Q: What surface does the binder cover? The target is a polymerase nucleotidyl transferase domain-containing protein, and the starting design is a 79-residue minibinder.

Target: MAAADEILSSIKSQVLAVVPGAKVLLFGSRAYGVPTSESDWDILILTEQPVDSAIKKNIHTNLFPLSVKIGAFINTLTVQKDDWENNPSYYSLHQTVKSRMVQA

Starting design: SSIQKILEEFVKEMKELVKDSEQAREIIEAFEEYVKKNSSPRVIIRYLKQLEEIFDDEEFREARRAVAAMIKILEAMQQ

Folding the sequences together gives this model.
Amino acid sequence: MAAADEILSSIKSQVLAVVPGAKVLLFGSRAYGVPTSESDWDILILTEQPVDSAIKKNIHTNLFPLSVKIGAFINTLTVQKDDWENNPSYYSLHQTVKSRMVQA
Amino acid sequence: SSIQKILEEFVKEMKELVKDSEQAREIIEAFEEYVKKNSSPRVIIRYLKQLEEIFDDEEFREARRAVAAMIKILEAMQQ
Repeated sequence: MAAADEILSSIKSQVLAVVPGAKVLLFGSRAYGVPTSESDWDILILTEQPVDSAIKKNIHTNLFPLSVKIGAFINTLTVQKDDWENNPSYYSLHQTVKSRMVQA
Repeated sequence: SSIQKILEEFVKEMKELVKDSEQAREIIEAFEEYVKKNSSPRVIIRYLKQLEEIFDDEEFREARRAVAAMIKILEAMQQ
């Protein structure tokens, strides 16, 4: 419990260093499944600004040492907030995860 | 093991290739810590693929090429 909360808080801190003001949400097995210590961390990042390849690279760069330290991979999906809300490409994922995500 | 020796030489090369970037040095040091404790080629390949993305920049062209080559070596050894 406390260890998972500390890890999620650390992920949030590293993400916010790249994209201040972003909303950081946990989904996947660690949010609503049955994880092991080695299960991936699946992270949704909702930004105020447009997302480009530099932002995505910088997030991965900041998260790499944490991923090694905790012994688990951190997978990120980074999407601008308005795009997440309004783009039909995300509607299937919305239906699957929306009510079961954990806000970091 | 022979995988451990190969990875030790790779880390030494990477440290030289990224020596002028504090952030890149920290990333390689984290990778080194993992490799010292673990020898699972499958997991190491996943980390190397992340490094390949992280080093996708002209500044790190030689580092990225070294990462790509190590991935191929480890994949061949799993065959």

A: Its second and third helices cover a helical stretch of the target, running from Lys57 and His60 through Thr61, Phe64 and Pro65 to Val68, along with the loop residues Phe73 and Asp40. All structures and outcomes here are computed, not measured.

Q: The binder's Arg46 pairs with target Asp40 and touches Phe73, its Leu51 meets Phe64, and its Asp57 pairs with Lys57. Is the target predicted to be bound less tightly after R46E, L51M and D57E?

A: Yes, far less tightly, with no reliable placement. Glutamate at 46 probably repels Asp40, though the other changes may contribute.

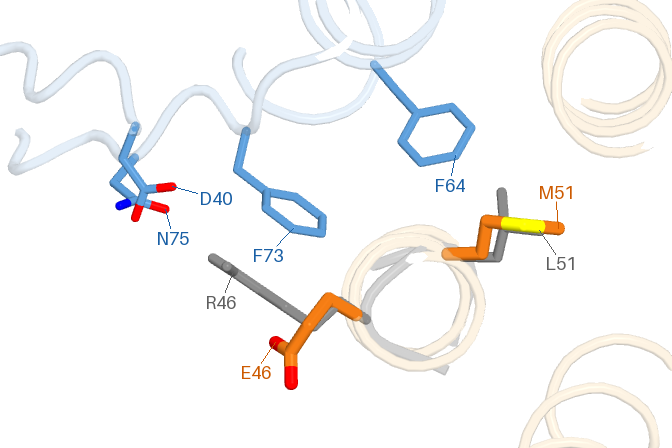
R46E and L51M near target Asp40, Phe64 and Phe73, with old side chains gray, new ones orange and target residues blue. These views use one predicted model apiece and draw its polar contacts as dashes; the text follows the consensus of the predictions, so the two can differ.

Q: Binder Gln23 touches target Thr61 and hydrogen-bonds to Asn62. Tyr47 contacts Phe64, Val68, Phe73 and the Ser67 backbone, while Glu53 grazes Lys57 and His60. Is the Q23M, Y47L, E53N mutant predicted to be stronger or weaker than the working design?

A: Weaker, and its position is uncertain. Methionine and leucine cannot form the old side-chain hydrogen bonds, but no single cause is isolated.

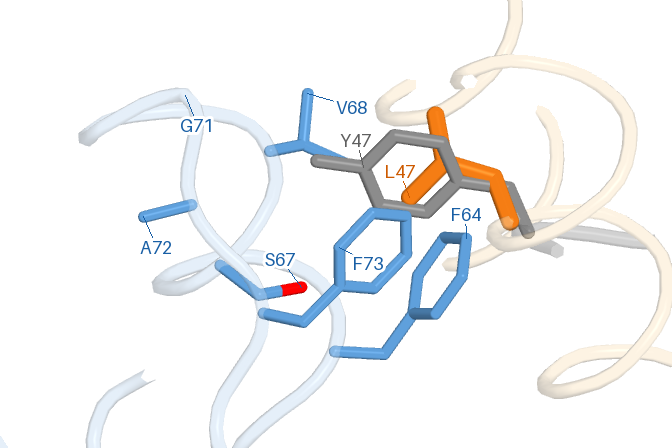
Y47L near target Phe64, Ser67, Val68 and Phe73.

Q: Does E53Y alone, replacing that lightly touching glutamate on the third helix, give a better predicted binder?

A: Yes, and it becomes the working design. Tyr53 rests against target Lys57 and His60, and binder Asp56 gains a backbone hydrogen bond to Lys57. The broad ring likely suits the lysine's hydrocarbon stem and the histidine's ring.

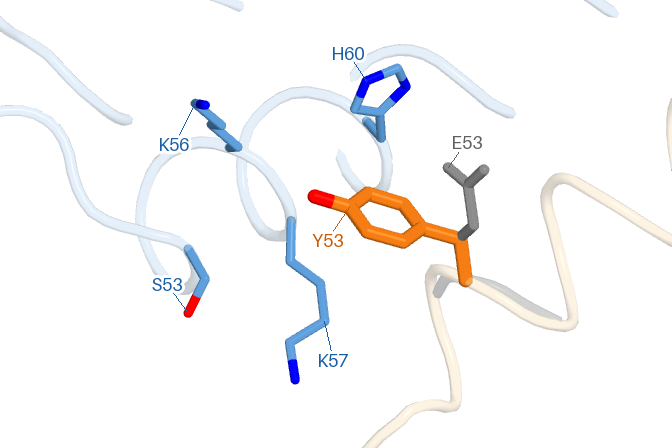
E53Y beside target Lys56, Lys57 and His60.

Q: L51E, Y53M and D56Y replace the binder residues meeting target Phe64, His60 and Lys57. Is looser binding expected?

A: Yes, much looser, with no dependable arrangement. A charge against Phe64 is plausibly costly, as is losing the ring at 53.

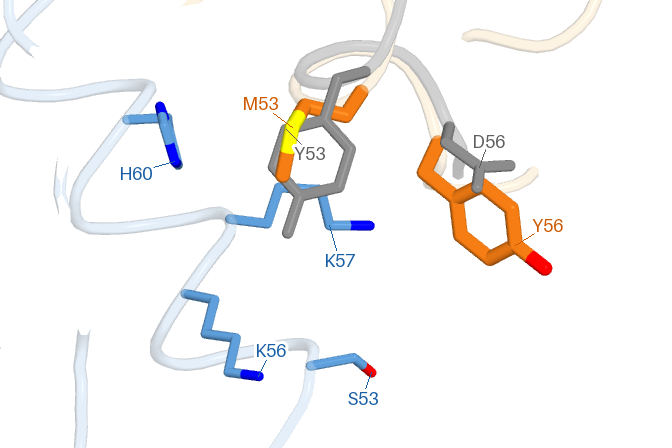
Y53M and D56Y, overlaid on the earlier pose, near target Lys57 and His60.

Q: Binder Val43 touches target Phe73, Tyr47 reaches from Phe64 to Phe73, and Met77 has no lasting contact. Is V43I, Y47R, M77L modelled as stronger or weaker?

A: Neither, so the working design stays. Ile43 still meets Phe73, and Leu77 stays out of contact. Arg47 keeps the tyrosine's partners and adds a hydrogen bond to Ser67, while binder Arg46 gains one to Asn75. A long stem with a polar tip can apparently stand in for tyrosine.

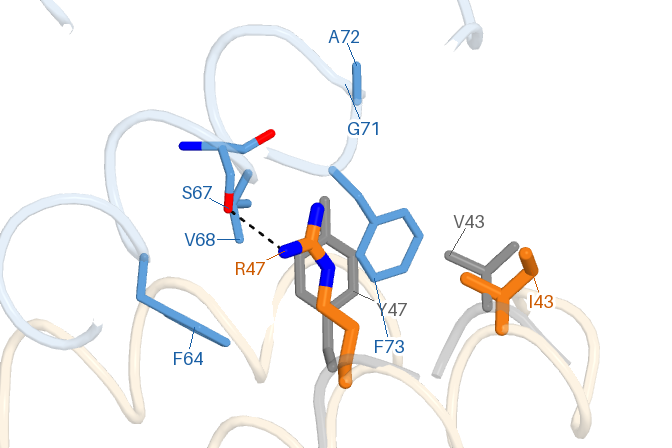
Y47R and V43I near target Phe64, Ser67, Val68 and Phe73.

Q: Binder Tyr53 lies against target Lys57 and His60. Is the Y53H version a better predicted binder?

A: No, a poorer one. His53 keeps His60 but loses Lys57, suggesting that the smaller ring cannot cover both.

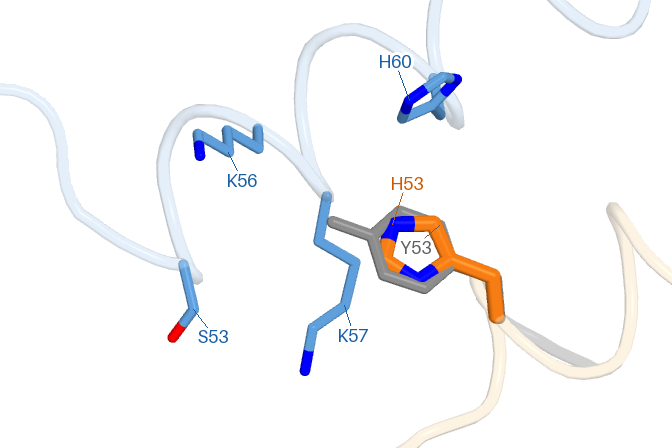
Y53H beside target Lys57 and His60.

Q: The binder's loop residue Asp57 now only brushes target Lys57, and its Phe60 and Arg64 make no steady contact. Do D57G, F60Y and R64H loosen predicted binding?

A: No, it is about equally tight, and the changes are not kept. Gly57 still brushes the lysine and the others remain out of contact, so these side chains seem to contribute little.

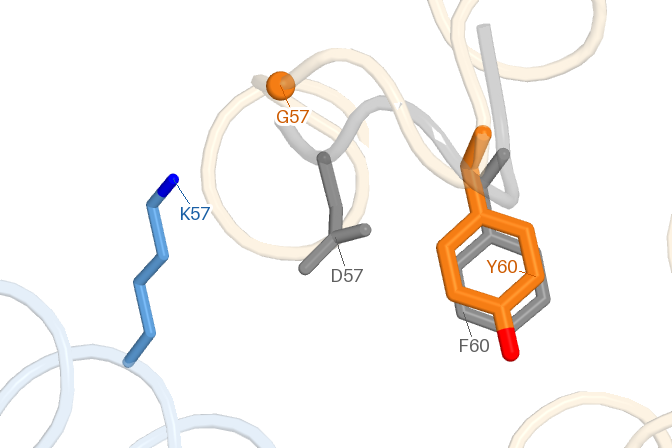
D57G and F60Y, with target Lys57.

Q: Binder Ala30 sits against target Pro65 and Val68, and Val43 against Phe73. Is A30H with V43I expected to be stronger or weaker?

A: Much weaker. His30 keeps Pro65 but loses Val68, and binder Gln23 loses its bond to Asn62, despite new contacts from Ile27 to Pro65 and Tyr53 to Lys56. Ile43 still touches Phe73 and was tolerated earlier, so the likelier cause is histidine crowding a spot sized for alanine.

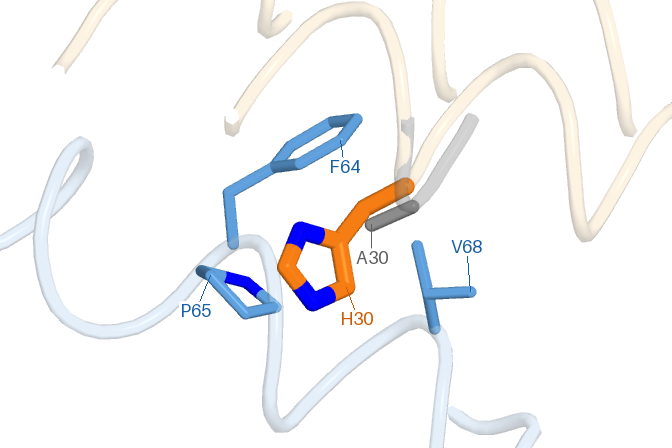
A30H near target Phe64, Pro65 and Val68.

Q: Binder Ile27, on the second helix, touches target Phe64, and Val43 touches Phe73. Do I27L and V43T make a better predicted binder?

A: Yes, and both carry forward. Leu27 reaches Thr61, Phe64 and Pro65, while Thr43 retains Phe73. Binder Ala30, Tyr47 and Tyr53 add contacts with Phe64, Ser67 and Lys56 respectively, although the Gln23 hydrogen bond goes. Leucine's shape may seat the helix more snugly, but the two changes share the credit.

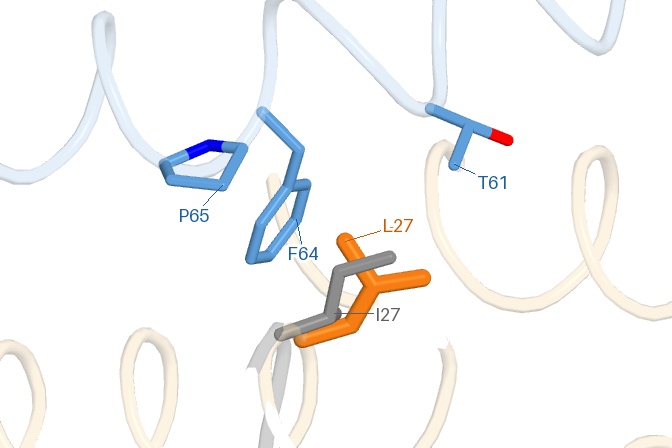
I27L near target Thr61, Phe64 and Pro65.

Q: Binder Leu27 covers that patch, Gln50 touches target Phe64, and Asp56 has its backbone bond to Lys57. Is the modelled grip looser after L27Y, Q50Y and D56E?

A: Yes, far looser, and no trustworthy complex emerges. Two added rings may overcrowd Phe64.

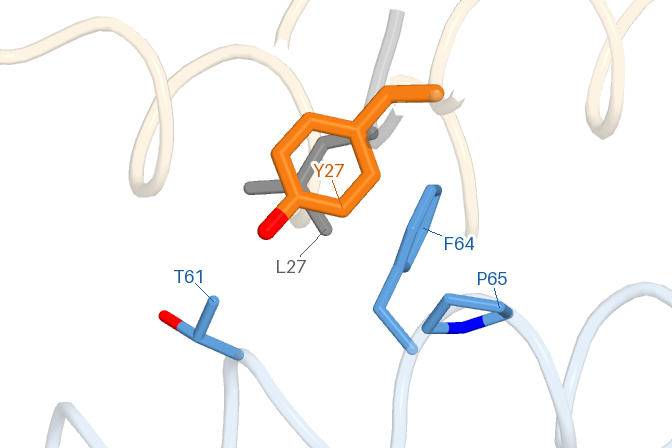
L27Y near target Thr61, Phe64 and Pro65.

Q: Q50K, L51Y and D56N alter two binder residues against target Phe64 and the one bonded to Lys57. Is the prediction stronger or weaker?

A: Far weaker, without a settled position. Extra charge and bulk beside Phe64 could both hurt. Every mutant altering Leu51 so far fares badly, though always alongside other changes.

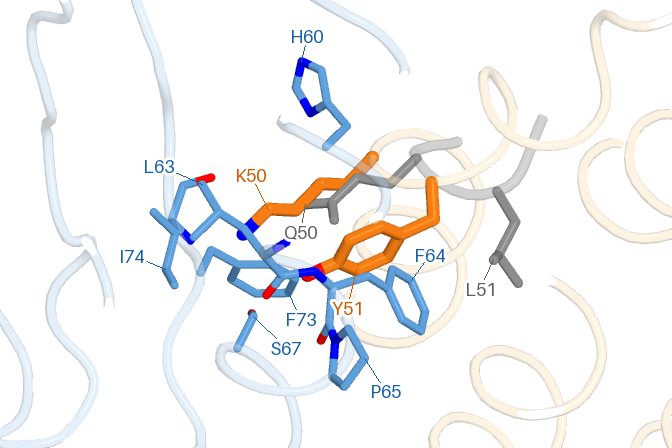
Q50K and L51Y, overlaid on the earlier pose, near target His60, Phe64 and Phe73.

Q: Binder Arg46 forms a salt bridge with target Asp40 and leans on Phe73. Is the R46K version predicted to be better?

A: No, poorer. Lys46 keeps both contacts and binder Gln50 gains Phe73, but Thr43 loses Phe73, and Ile54 loses Thr61 and Phe64. Charge alone seems insufficient, and arginine's flat tip may help position the whole helix.

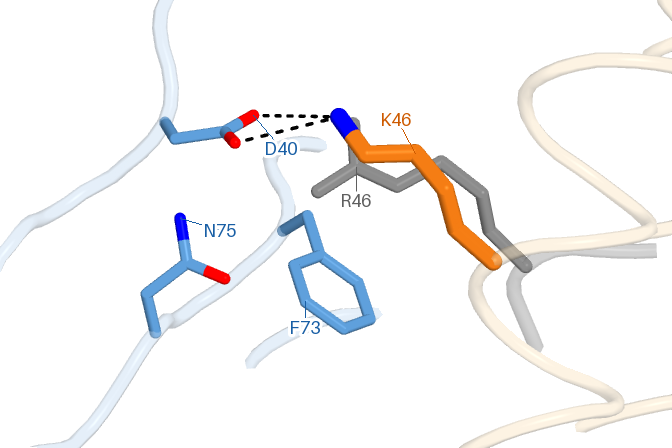
R46K near target Asp40, Phe73 and Asn75.

Q: Binder Tyr47 contacts target Phe64, Val68 and Phe73 and hydrogen-bonds to Ser67. Is binding expected to loosen with Y47N?

A: Yes, greatly, and the placement becomes unreliable. Asparagine may bury a polar group among hydrophobic residues without the reach to bond to Ser67.

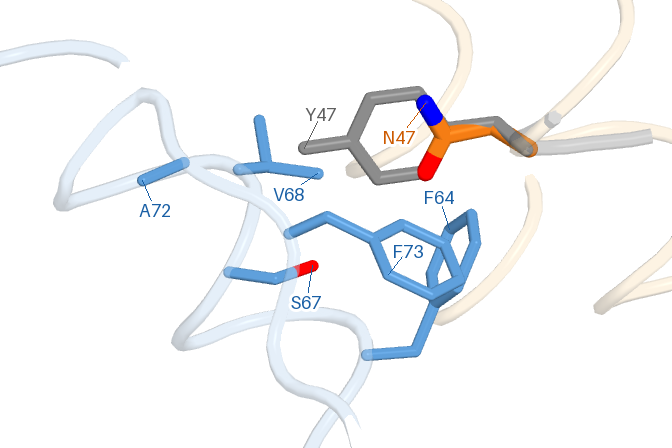
Y47N near target Phe64, Ser67, Val68 and Phe73.

Q: R46Y replaces the binder arginine that meets target Asp40 and Phe73. Is that predicted to be stronger or weaker?

A: Much weaker, with no convincing fit. Tyrosine cannot form the salt bridge. Together with the lysine result, this suggests that both arginine's charge and its shape matter.

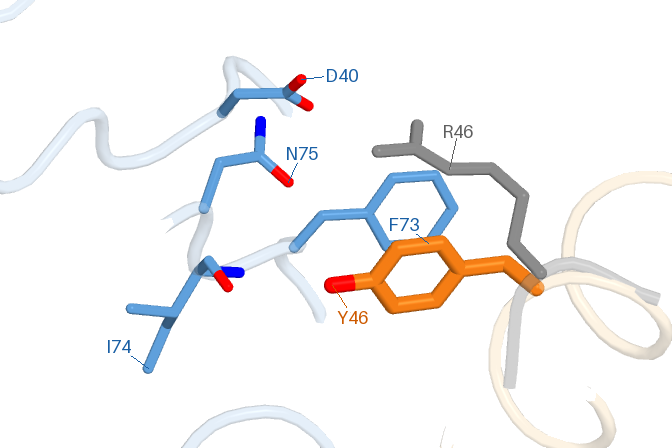
R46Y near target Asp40, Phe73 and Asn75.

Q: Binder Lys37 and Ala76 have no steady target contact, while Tyr47 spans Phe64, Ser67, Val68 and Phe73. Is K37R, Y47A, A76G a better predicted binder?

A: Yes, and it becomes the working design. Ala47 touches only Phe64, but Arg37 now lies against Val68 and hydrogen-bonds to its backbone. Binder Glu33 gains Val68 and Gln50 gains Phe73, while Ile54 loses Phe64 and Gly76 stays out of contact. These neighbours may compensate for the missing ring, and alanine, unlike asparagine, buries no polar group. Its own contribution is not isolated.

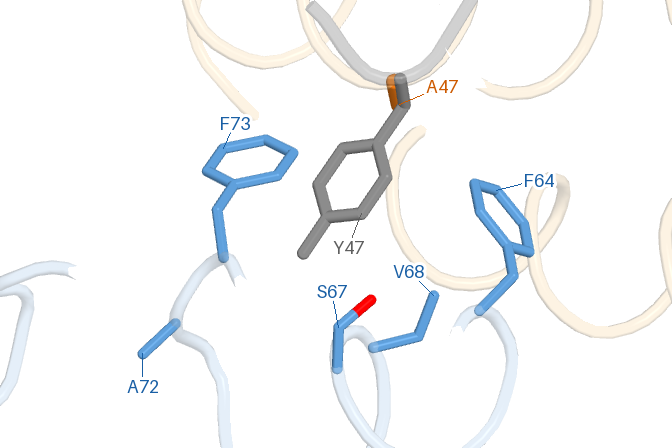
Y47A near target Phe64, Ser67, Val68 and Phe73.

Q: Binder Gln78, at the end of the fourth helix, has no lasting target contact. Does Q78L weaken predicted binding?

A: No, it is about as tight, and the change is not kept. Leu78 is also away from the target, which probably explains this.

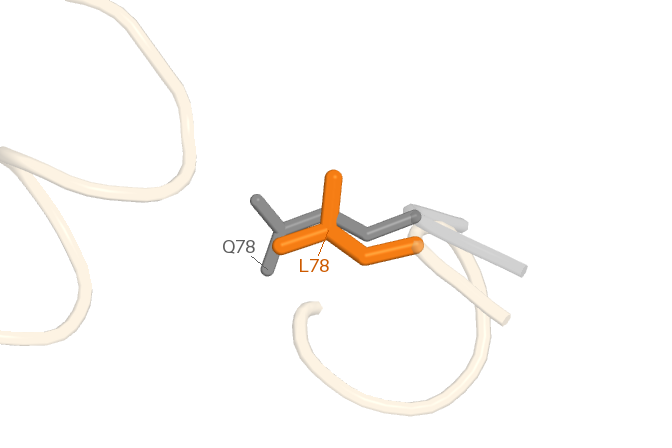
Q78L, with no target residue close enough to be drawn.

Q: Which design is best overall?

A: The one carrying I27L, K37R, V43T, Y47A, E53Y and A76G. It is predicted to bind far better than the start, with a confidently modelled interface.

Final design: SSIQKILEEFVKEMKELVKDSEQARELIEAFEEYVKRNSSPRTIIRALKQLEYIFDDEEFREARRAVAAMIKILEGMQQ

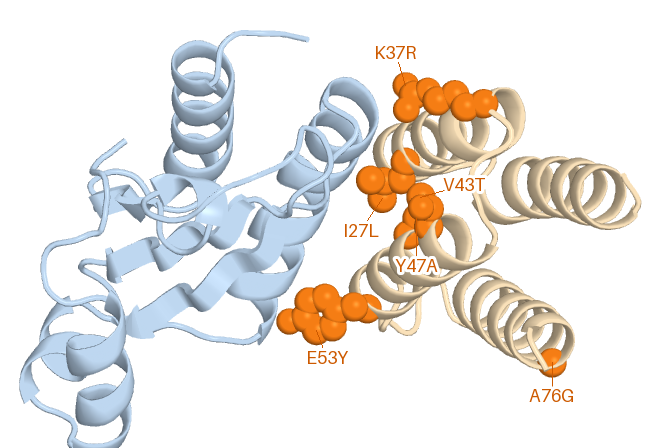
The final complex, with the target pale blue, the binder pale orange and side chains that differ from the start as orange spheres.

Q: What does this target want from a binder?

A: The predictions favor a close, mostly hydrophobic fit around target Phe64, supplied by binder Leu27, Ala30, Phe31, Ala47, Gln50 and Leu51. On one side, they favor a large aromatic at binder position 53 against Lys56, Lys57 and His60, with Ile54 covering His60 and Thr61. On the other, they favor arginine at 46 for Asp40 and Phe73.

Position 47 accommodates long tyrosine or arginine, or small alanine in a design where Arg37 holds target Val68. The predictions discourage asparagine at 47, a smaller ring at 53, and each tested replacement for Arg46. Less certainly, since those changes came in groups, they argue against added bulk at 27 and 30, and added bulk or charge at 50 and 51.